The target is 6-pyruvoyl tetrahydrobiopterin synthase, an enzyme that helps make the cofactor tetrahydrobiopterin. The site is a largely helical patch and its adjoining loop, where nonpolar side chains lie among charged ones.

Target sequence: MSQQPVAFLTRRETFSACHRLHSPQLSDAENLEVFGKCNNFHGHGHNYTVEITVRGPIDRRTGMVLNITELKEAIETVIMKRLDHKNLDKDVEYFANTPSTTENLAVYIWDNIRLQLKKPELLYEVKIHETPKNIISYRGPYPLNGIYNPINKRIAHDSCTNISSDSD

The starting minibinder, 65 residues long: GEEEIKKIINQIGFTAIKALLFILDILAYLQEETDSEELREAIEHAKEIVYKAIQKILAFLKKLQ

Modelled complex:
């Protein structure tokens, strides 16, 4: 018997937040040029829809990939308690010096959900609908589907192997 | 000061956690690729060890605050 059946489990939640797209690494002129209307000093808001997907074998004894209650609790802790009804830039320390783009929001959620799960390796995808038309899918720094990409060629590890925190 | 040192230690700790999470991902990939039930079980034990190391670092960083 070579493999157990594999399944995907997705839980969806919505939250509301406001933000301003602004980078402290850019001048005011550069921020206006890059972010346009999203750089408005007073900010703007979105009703985000987030889909958290885990992937893994169906446990033969329990019939589950992951207990859905564990996934519910991780989402409550990371998303609902920390992000909902917040100003991303002012209320979430991560975004004080990191632009609160939907891409960076997906990275934030990925990293923090991974810390809540008993089997972090089961996390497959964070998908965020910033609007009905603007959707970001993030599958981590080394997505399993592109396995040769993360192992073989993400050797071009876009960033310094992610372990270094050198000053850039 | 003391607060700057805590920030540096926190950065080092999360860097280590990120490396361990990467190791977990590699182990999961290898586990899926093997047809050996014995190797699959050995990898599961290795994953548990890595997970416990992550939790110990998190607990330490939490106490630092």
């Amino acid at each position: 018997m070579s493999q157990q059946p594999v399944a995907f489990l997705t839980r969806r939640e919505t939250f509301s937040a406001c933000h301003r797209l602004h980078s402290p690494q850019l001048s005011d002129a550069e921020n206006l040029e890059v972010f346009g209307k999203c750089n408005n000093f007073h900010g703007h808001g979105h009703n985000y829809t987030v889909e958290i997907t885990v992937r893994g074998p169906i446990d033969r004894r329990t019939g589950m990939v992951l207990n859905i209650t564990e996934l519910k609790e991780a989402i409550e802790t990371v998303i609902m308690k920390r992000l909902d009804h917040k100003n991303l830039d002012k209320d979430v320390e991560y975004f004080a010096n990191t632009p609160s783009t939907t891409e960076n929001l997906a990275v934030y959620i990925w990293d923090n959900i991974r810390l809540q799960l008993k089997k972090p390796e089961l996390l497959y995808e964070v998908k965020i609908h910033e609007t009905p038309k603007n959707i970001i899918s993030y599958r981590g720094p080394y997505p399993l589907n592109g396995i040769y990409n993360p192992i073989n060629k993400r050797i071009a590890h876009d960033s310094c192997t992610n372990i270094s925190s050198d000053s850039d | 000061g003391e607060e700057e040192i805590k920030k540096i230690i926190n950065q080092i700790g999360f860097t280590a956690i990120k490396a361990l999470l990467f190791i977990l991902d590699i182990l999961a990939y290898l586990q899926e690729e093997t047809d050996s039930e014995e190797l699959r079980e050995a990898i599961e034990h290795a994953k548990e060890i890595v997970y416990k190391a992550i939790q110990k670092i998190l607990a330490f960083l939490k106490k630092l605050q």

Every verdict on binding comes from a predicted interface, so structures and outcomes alike are computed, not measured. Each round edits the running best, and its changes carry forward only if they improve on it.

What happens with I17L/Q55L? Binder I17, on the first helix, and Q55, on the second, both graze target L115. The pair is predicted to be deleterious. The binder shifts, with L17 still grazing and L55 finding no steady partner, but such faint contacts hardly explain the loss.

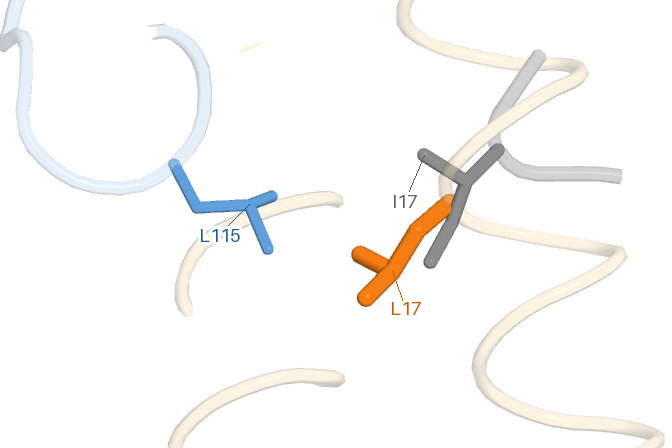
I17L beside target L115, with the old side chain gray, the new one orange and the target blue. In every panel, a dashed line is a polar contact in that particular model; the text counts only contacts that most of the models share.

How does L24K/E32Q fare? On the first helix, L24 rests against target P120 and E32 forms a salt bridge with target R55. By the model, this variant is far less likely to bind. It has no reliable placement, perhaps because a charge enters a nonpolar contact just as a charge pair disappears.

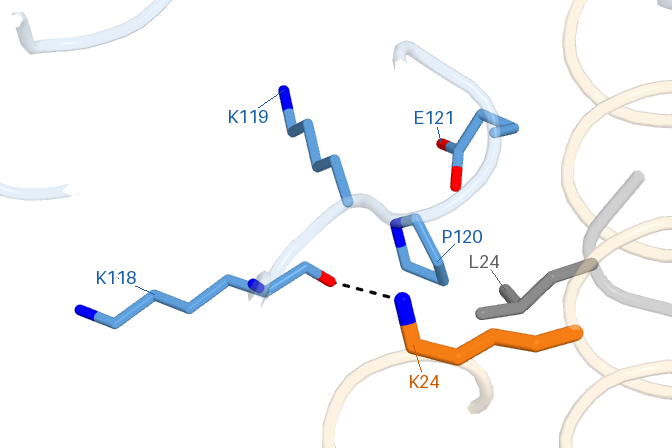
L24K near target K118, K119, P120 and E121.

What about two aromatic rings, L21Y/L24F? Both leucines touch target P120, and L21 also meets target R114. The changes are predicted to be strongly deleterious. The model cannot place this binder with confidence, so crowding around the proline is only a guess.

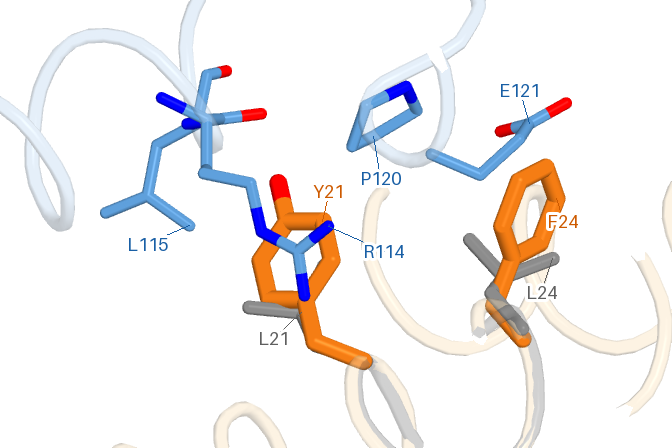
L21Y/L24F laid onto the earlier pose, with target R114, L115, P120 and E121.

What does T15S/L24N do? T15, on the first helix, has no steady contact, while L24 sits on target P120. The predicted effect is neutral, so neither change is kept. N24 still meets P120 and adds a hydrogen bond to target E121. The binder shifts, gaining contacts with target L115 and L117 but losing others, including the bridge to target R55, and these may cancel out.

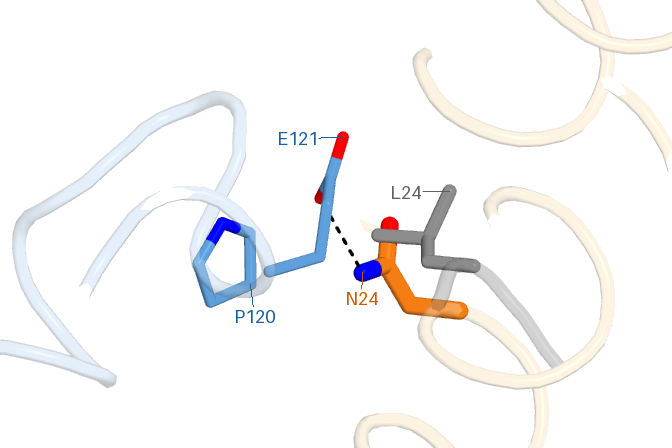
L24N beside target P120 and E121.

How does the second helix take K47Y/Y51A? K47 forms a salt bridge with target E121, and Y51 leans on target K118. Binding becomes less likely, by the model. Y47 hydrogen bonds to E121, A51 has no steady contact, and the shifted binder loses its bridge from E44 to target K119. Lost charge pairing and lost packing could both contribute.

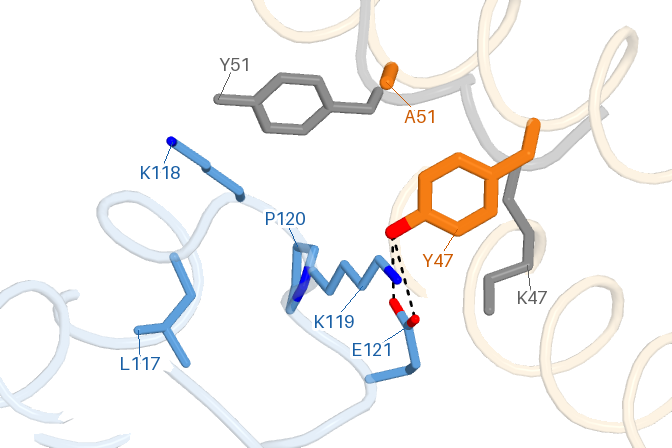
K47Y/Y51A with target residues L117 through E121.

And E32Y/Y51H? Binder E32 pairs with target R55, and Y51 touches target K118. This round is predicted to be neutral, leaving the starting design as the running best. Y32 only brushes R55, while H51 meets target K119 and hydrogen bonds to target E121. Binder E44 and L58 lose contacts in the shifted pose, so the histidine may be offsetting several losses.

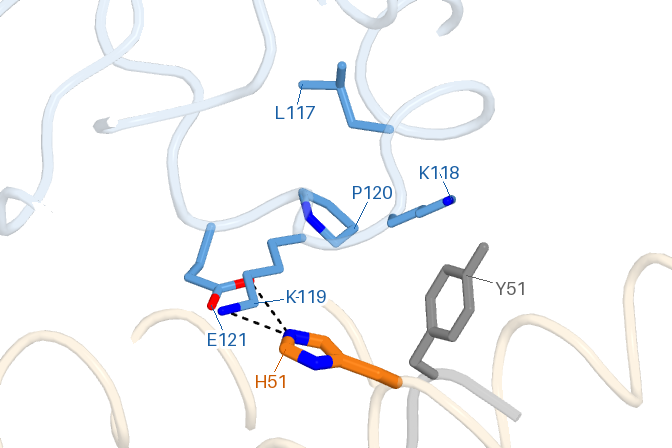
Y51H with target residues L117 through E121.

What follows from D25K/A28R? On the first helix, D25 bridges to target R114 and A28 lies against target E121. The model makes binding far less likely and settles on no clear arrangement. Lysine would plausibly repel R114, and arginine may not fit where alanine sits.

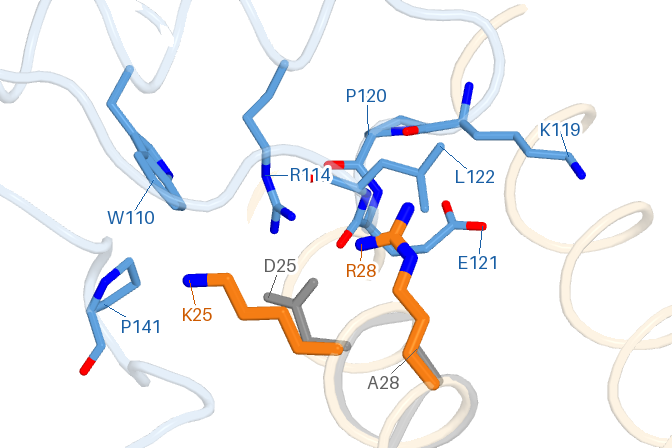
D25K/A28R laid onto the earlier pose, near target R114, P120 and E121.

Where does I26K/K47E lead? I26, on the first helix, has no lasting target contact, and K47 pairs with target E121. The predicted effect is strongly deleterious. No dependable pose emerges, though an acid facing E121 is a reasonable suspect.

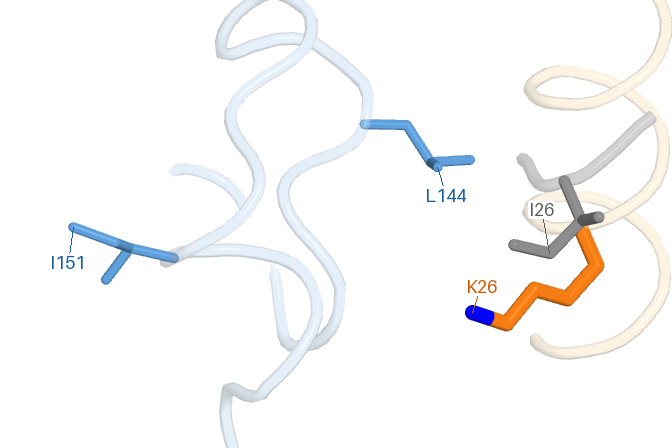
I26K with target L144 and I151.

What comes of L21W/Y29E? On the first helix, L21 touches target R114 and P120, and Y29 touches target I147. The pair is predicted to be beneficial and joins the running best. W21 spans target D111, R114, L115 and P120, while E29 skims target L144 and G146. As the binder shifts, its F14 and I17 settle on L115 and its K18 bridges to D111, though Y51 leaves target K118. The broad tryptophan ring probably fills this patch better, but the round does not separate the two changes.

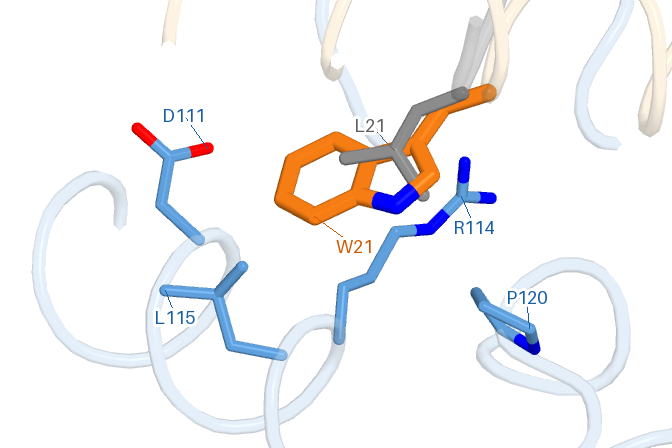
L21W among target D111, R114, L115 and P120.

How do the charge-preserving changes K18R/E44D perform? Binder K18 bridges to target D111, and E44, on the second helix, to target K119. The variant is far less likely to bind, by the model. With no trustworthy pose to inspect, one possibility is that these bridges depend on side-chain length and shape as well as charge.

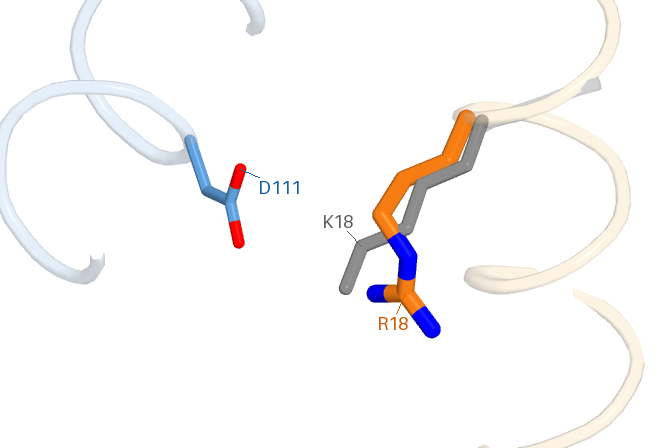
K18R laid onto the earlier pose, beside target D111.

What is the effect of W21Y/K47H? W21 covers target D111, R114, L115 and P120, and K47 pairs with target E121. These changes are predicted to be strongly deleterious, and the binder's position becomes uncertain. Tyrosine may cover the patch poorly, and a shorter, mostly uncharged histidine is unlikely to preserve the salt bridge.

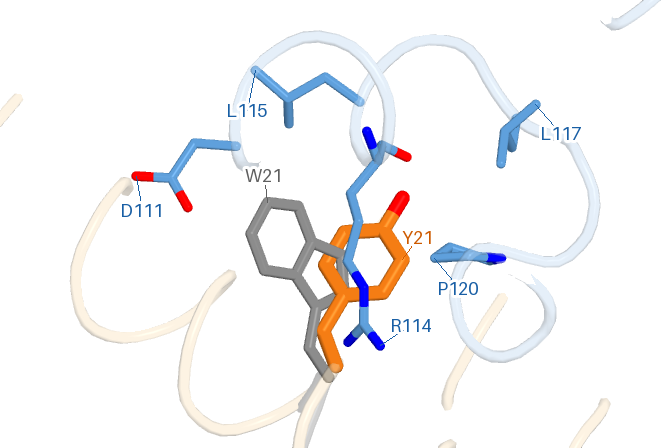
W21Y laid onto the earlier pose, among target D111, R114, L115 and P120.

What about Y51R/Q55R? In the running best, Y51 lies along target K119, P120 and E121, hydrogen bonding to the last, while Q55 has no steady partner. The model rates binding more likely, and both changes carry forward. Binder R51 bridges to E121 despite the like charge of nearby K119, binder R55 hydrogen bonds to the backbone of target K118, and L24 now also touches E121. Arginine's reach and hydrogen-bond donors seem to suit this edge of the site.

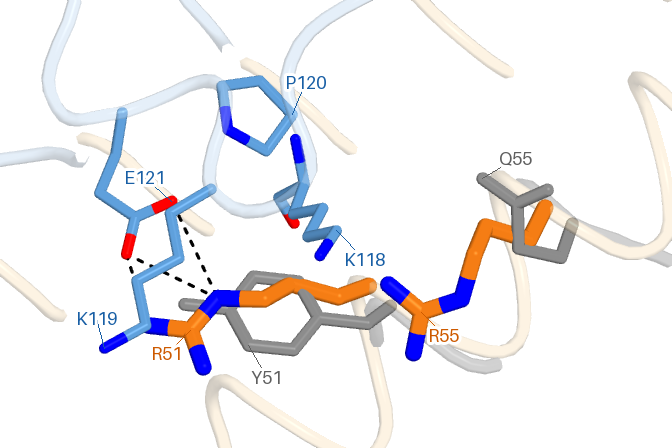
Y51R/Q55R with target K118, K119, P120 and E121.

How does K18Y/D25F turn out? The old residues form salt bridges with target D111 and R114, respectively. The prediction is strongly deleterious. Y18 hydrogen bonds to D111, F25 lies against target Y142, and binder I17 slips off target L115. The rings apparently cannot make up for two lost charge pairs.

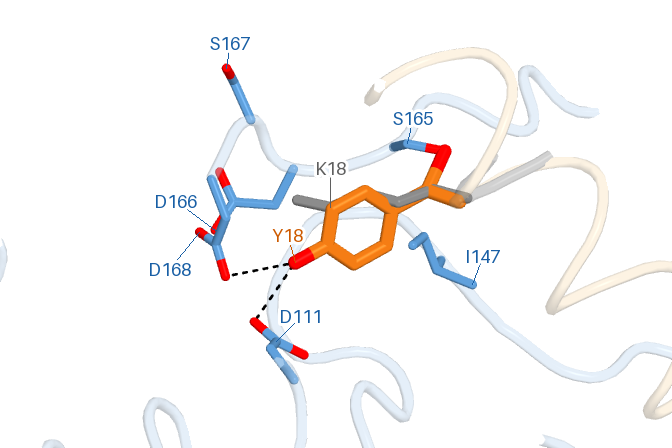
K18Y near target D111 and I147, with the old binder laid onto the new pose.

What if W21L/R51Y restores two starting residues? W21 spans the patch from target D111 to P120, and R51 bridges to target E121. The reversal is predicted to be deleterious. L21 keeps R114 and P120, adding a backbone hydrogen bond to R114, and Y51 hydrogen bonds to E121. Binder E44 regains its bridge, but I17 and K18 lose their partners, suggesting that coverage of target L115 and D111 matters.

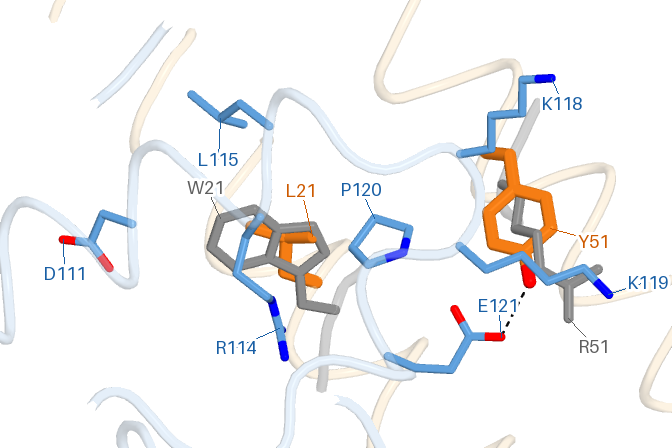
W21L/R51Y with target D111, R114, L115 and K118 through E121.

What does removing two acids with D25N/E32L do? They pair with target R114 and target R55, respectively. By the model, the result is less likely to bind. N25 hydrogen bonds to R114, L32 rests on target V6 and P57, and binder E29 takes over the bridge to target R55. Since that bridge is replaced, the missing charge at position 25 is the likelier cause.

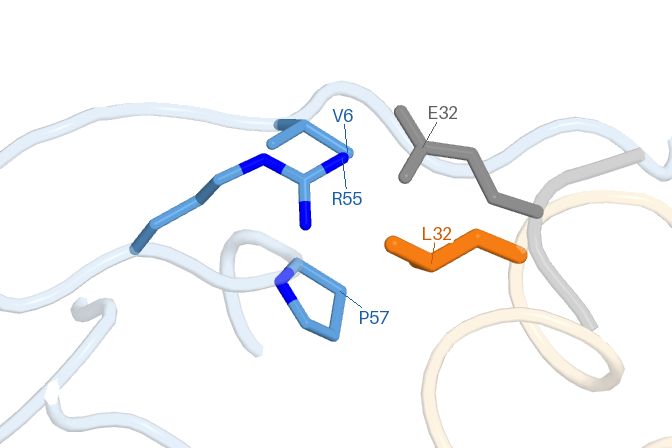
E32L among target V6, R55 and P57.

And L24F/D25N? L24 touches target P120 and E121, and D25 bridges to target R114. This combination is predicted to be strongly deleterious. F24 keeps only P120, and N25 hydrogen bonds to R114. The binder moves, gaining contacts through F14 and R51 but losing those of I17, K18 and E32. The drop exceeds that of D25N/E32L, hinting that a bulky ring fits position 24 poorly.

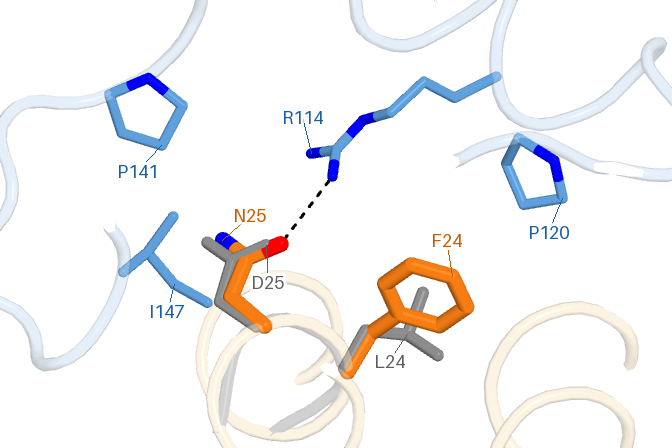
L24F/D25N near target R114 and P120, with the old binder laid onto the new pose.

The overall best design carries L21W/Y29E/Y51R/Q55R and is, by the model, far more likely to bind than the start, with a confidently predicted interface.

Its sequence: GEEEIKKIINQIGFTAIKALWFILDILAELQEETDSEELREAIEHAKEIVRKAIRKILAFLKKLQ

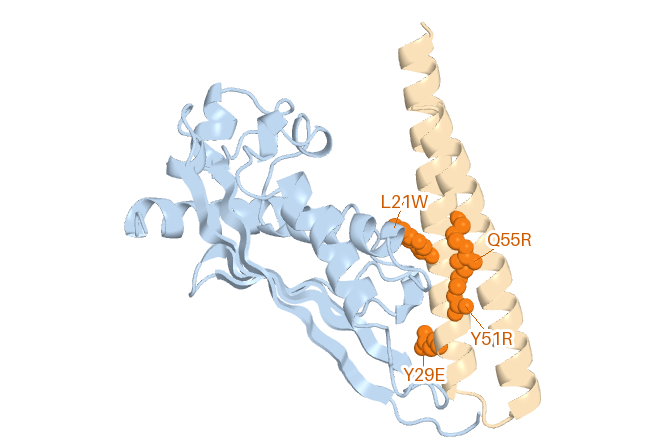
The final complex, with the target pale blue, the binder pale orange and the changed side chains as orange spheres.

The predictions favor a nonpolar center ringed by matched charges. On the binder, that means tryptophan at 21 across target R114, L115 and P120, a modest side chain such as leucine at 24, and F14, I17 and L58 against target L115. Around these, binder K18 pairs with target D111, D25 with target R114, and K47 and R51 with target E121, while arginine at 55 reaches the backbone of target K118. The bridge from binder E32 to target R55 appears more negotiable.

The predictions argue against tyrosine at 21, phenylalanine or lysine at 24, losing the acid at 25, and replacing the lysines at 18 or 47. Because every change is tested alongside another, these preferences for individual positions remain inferences.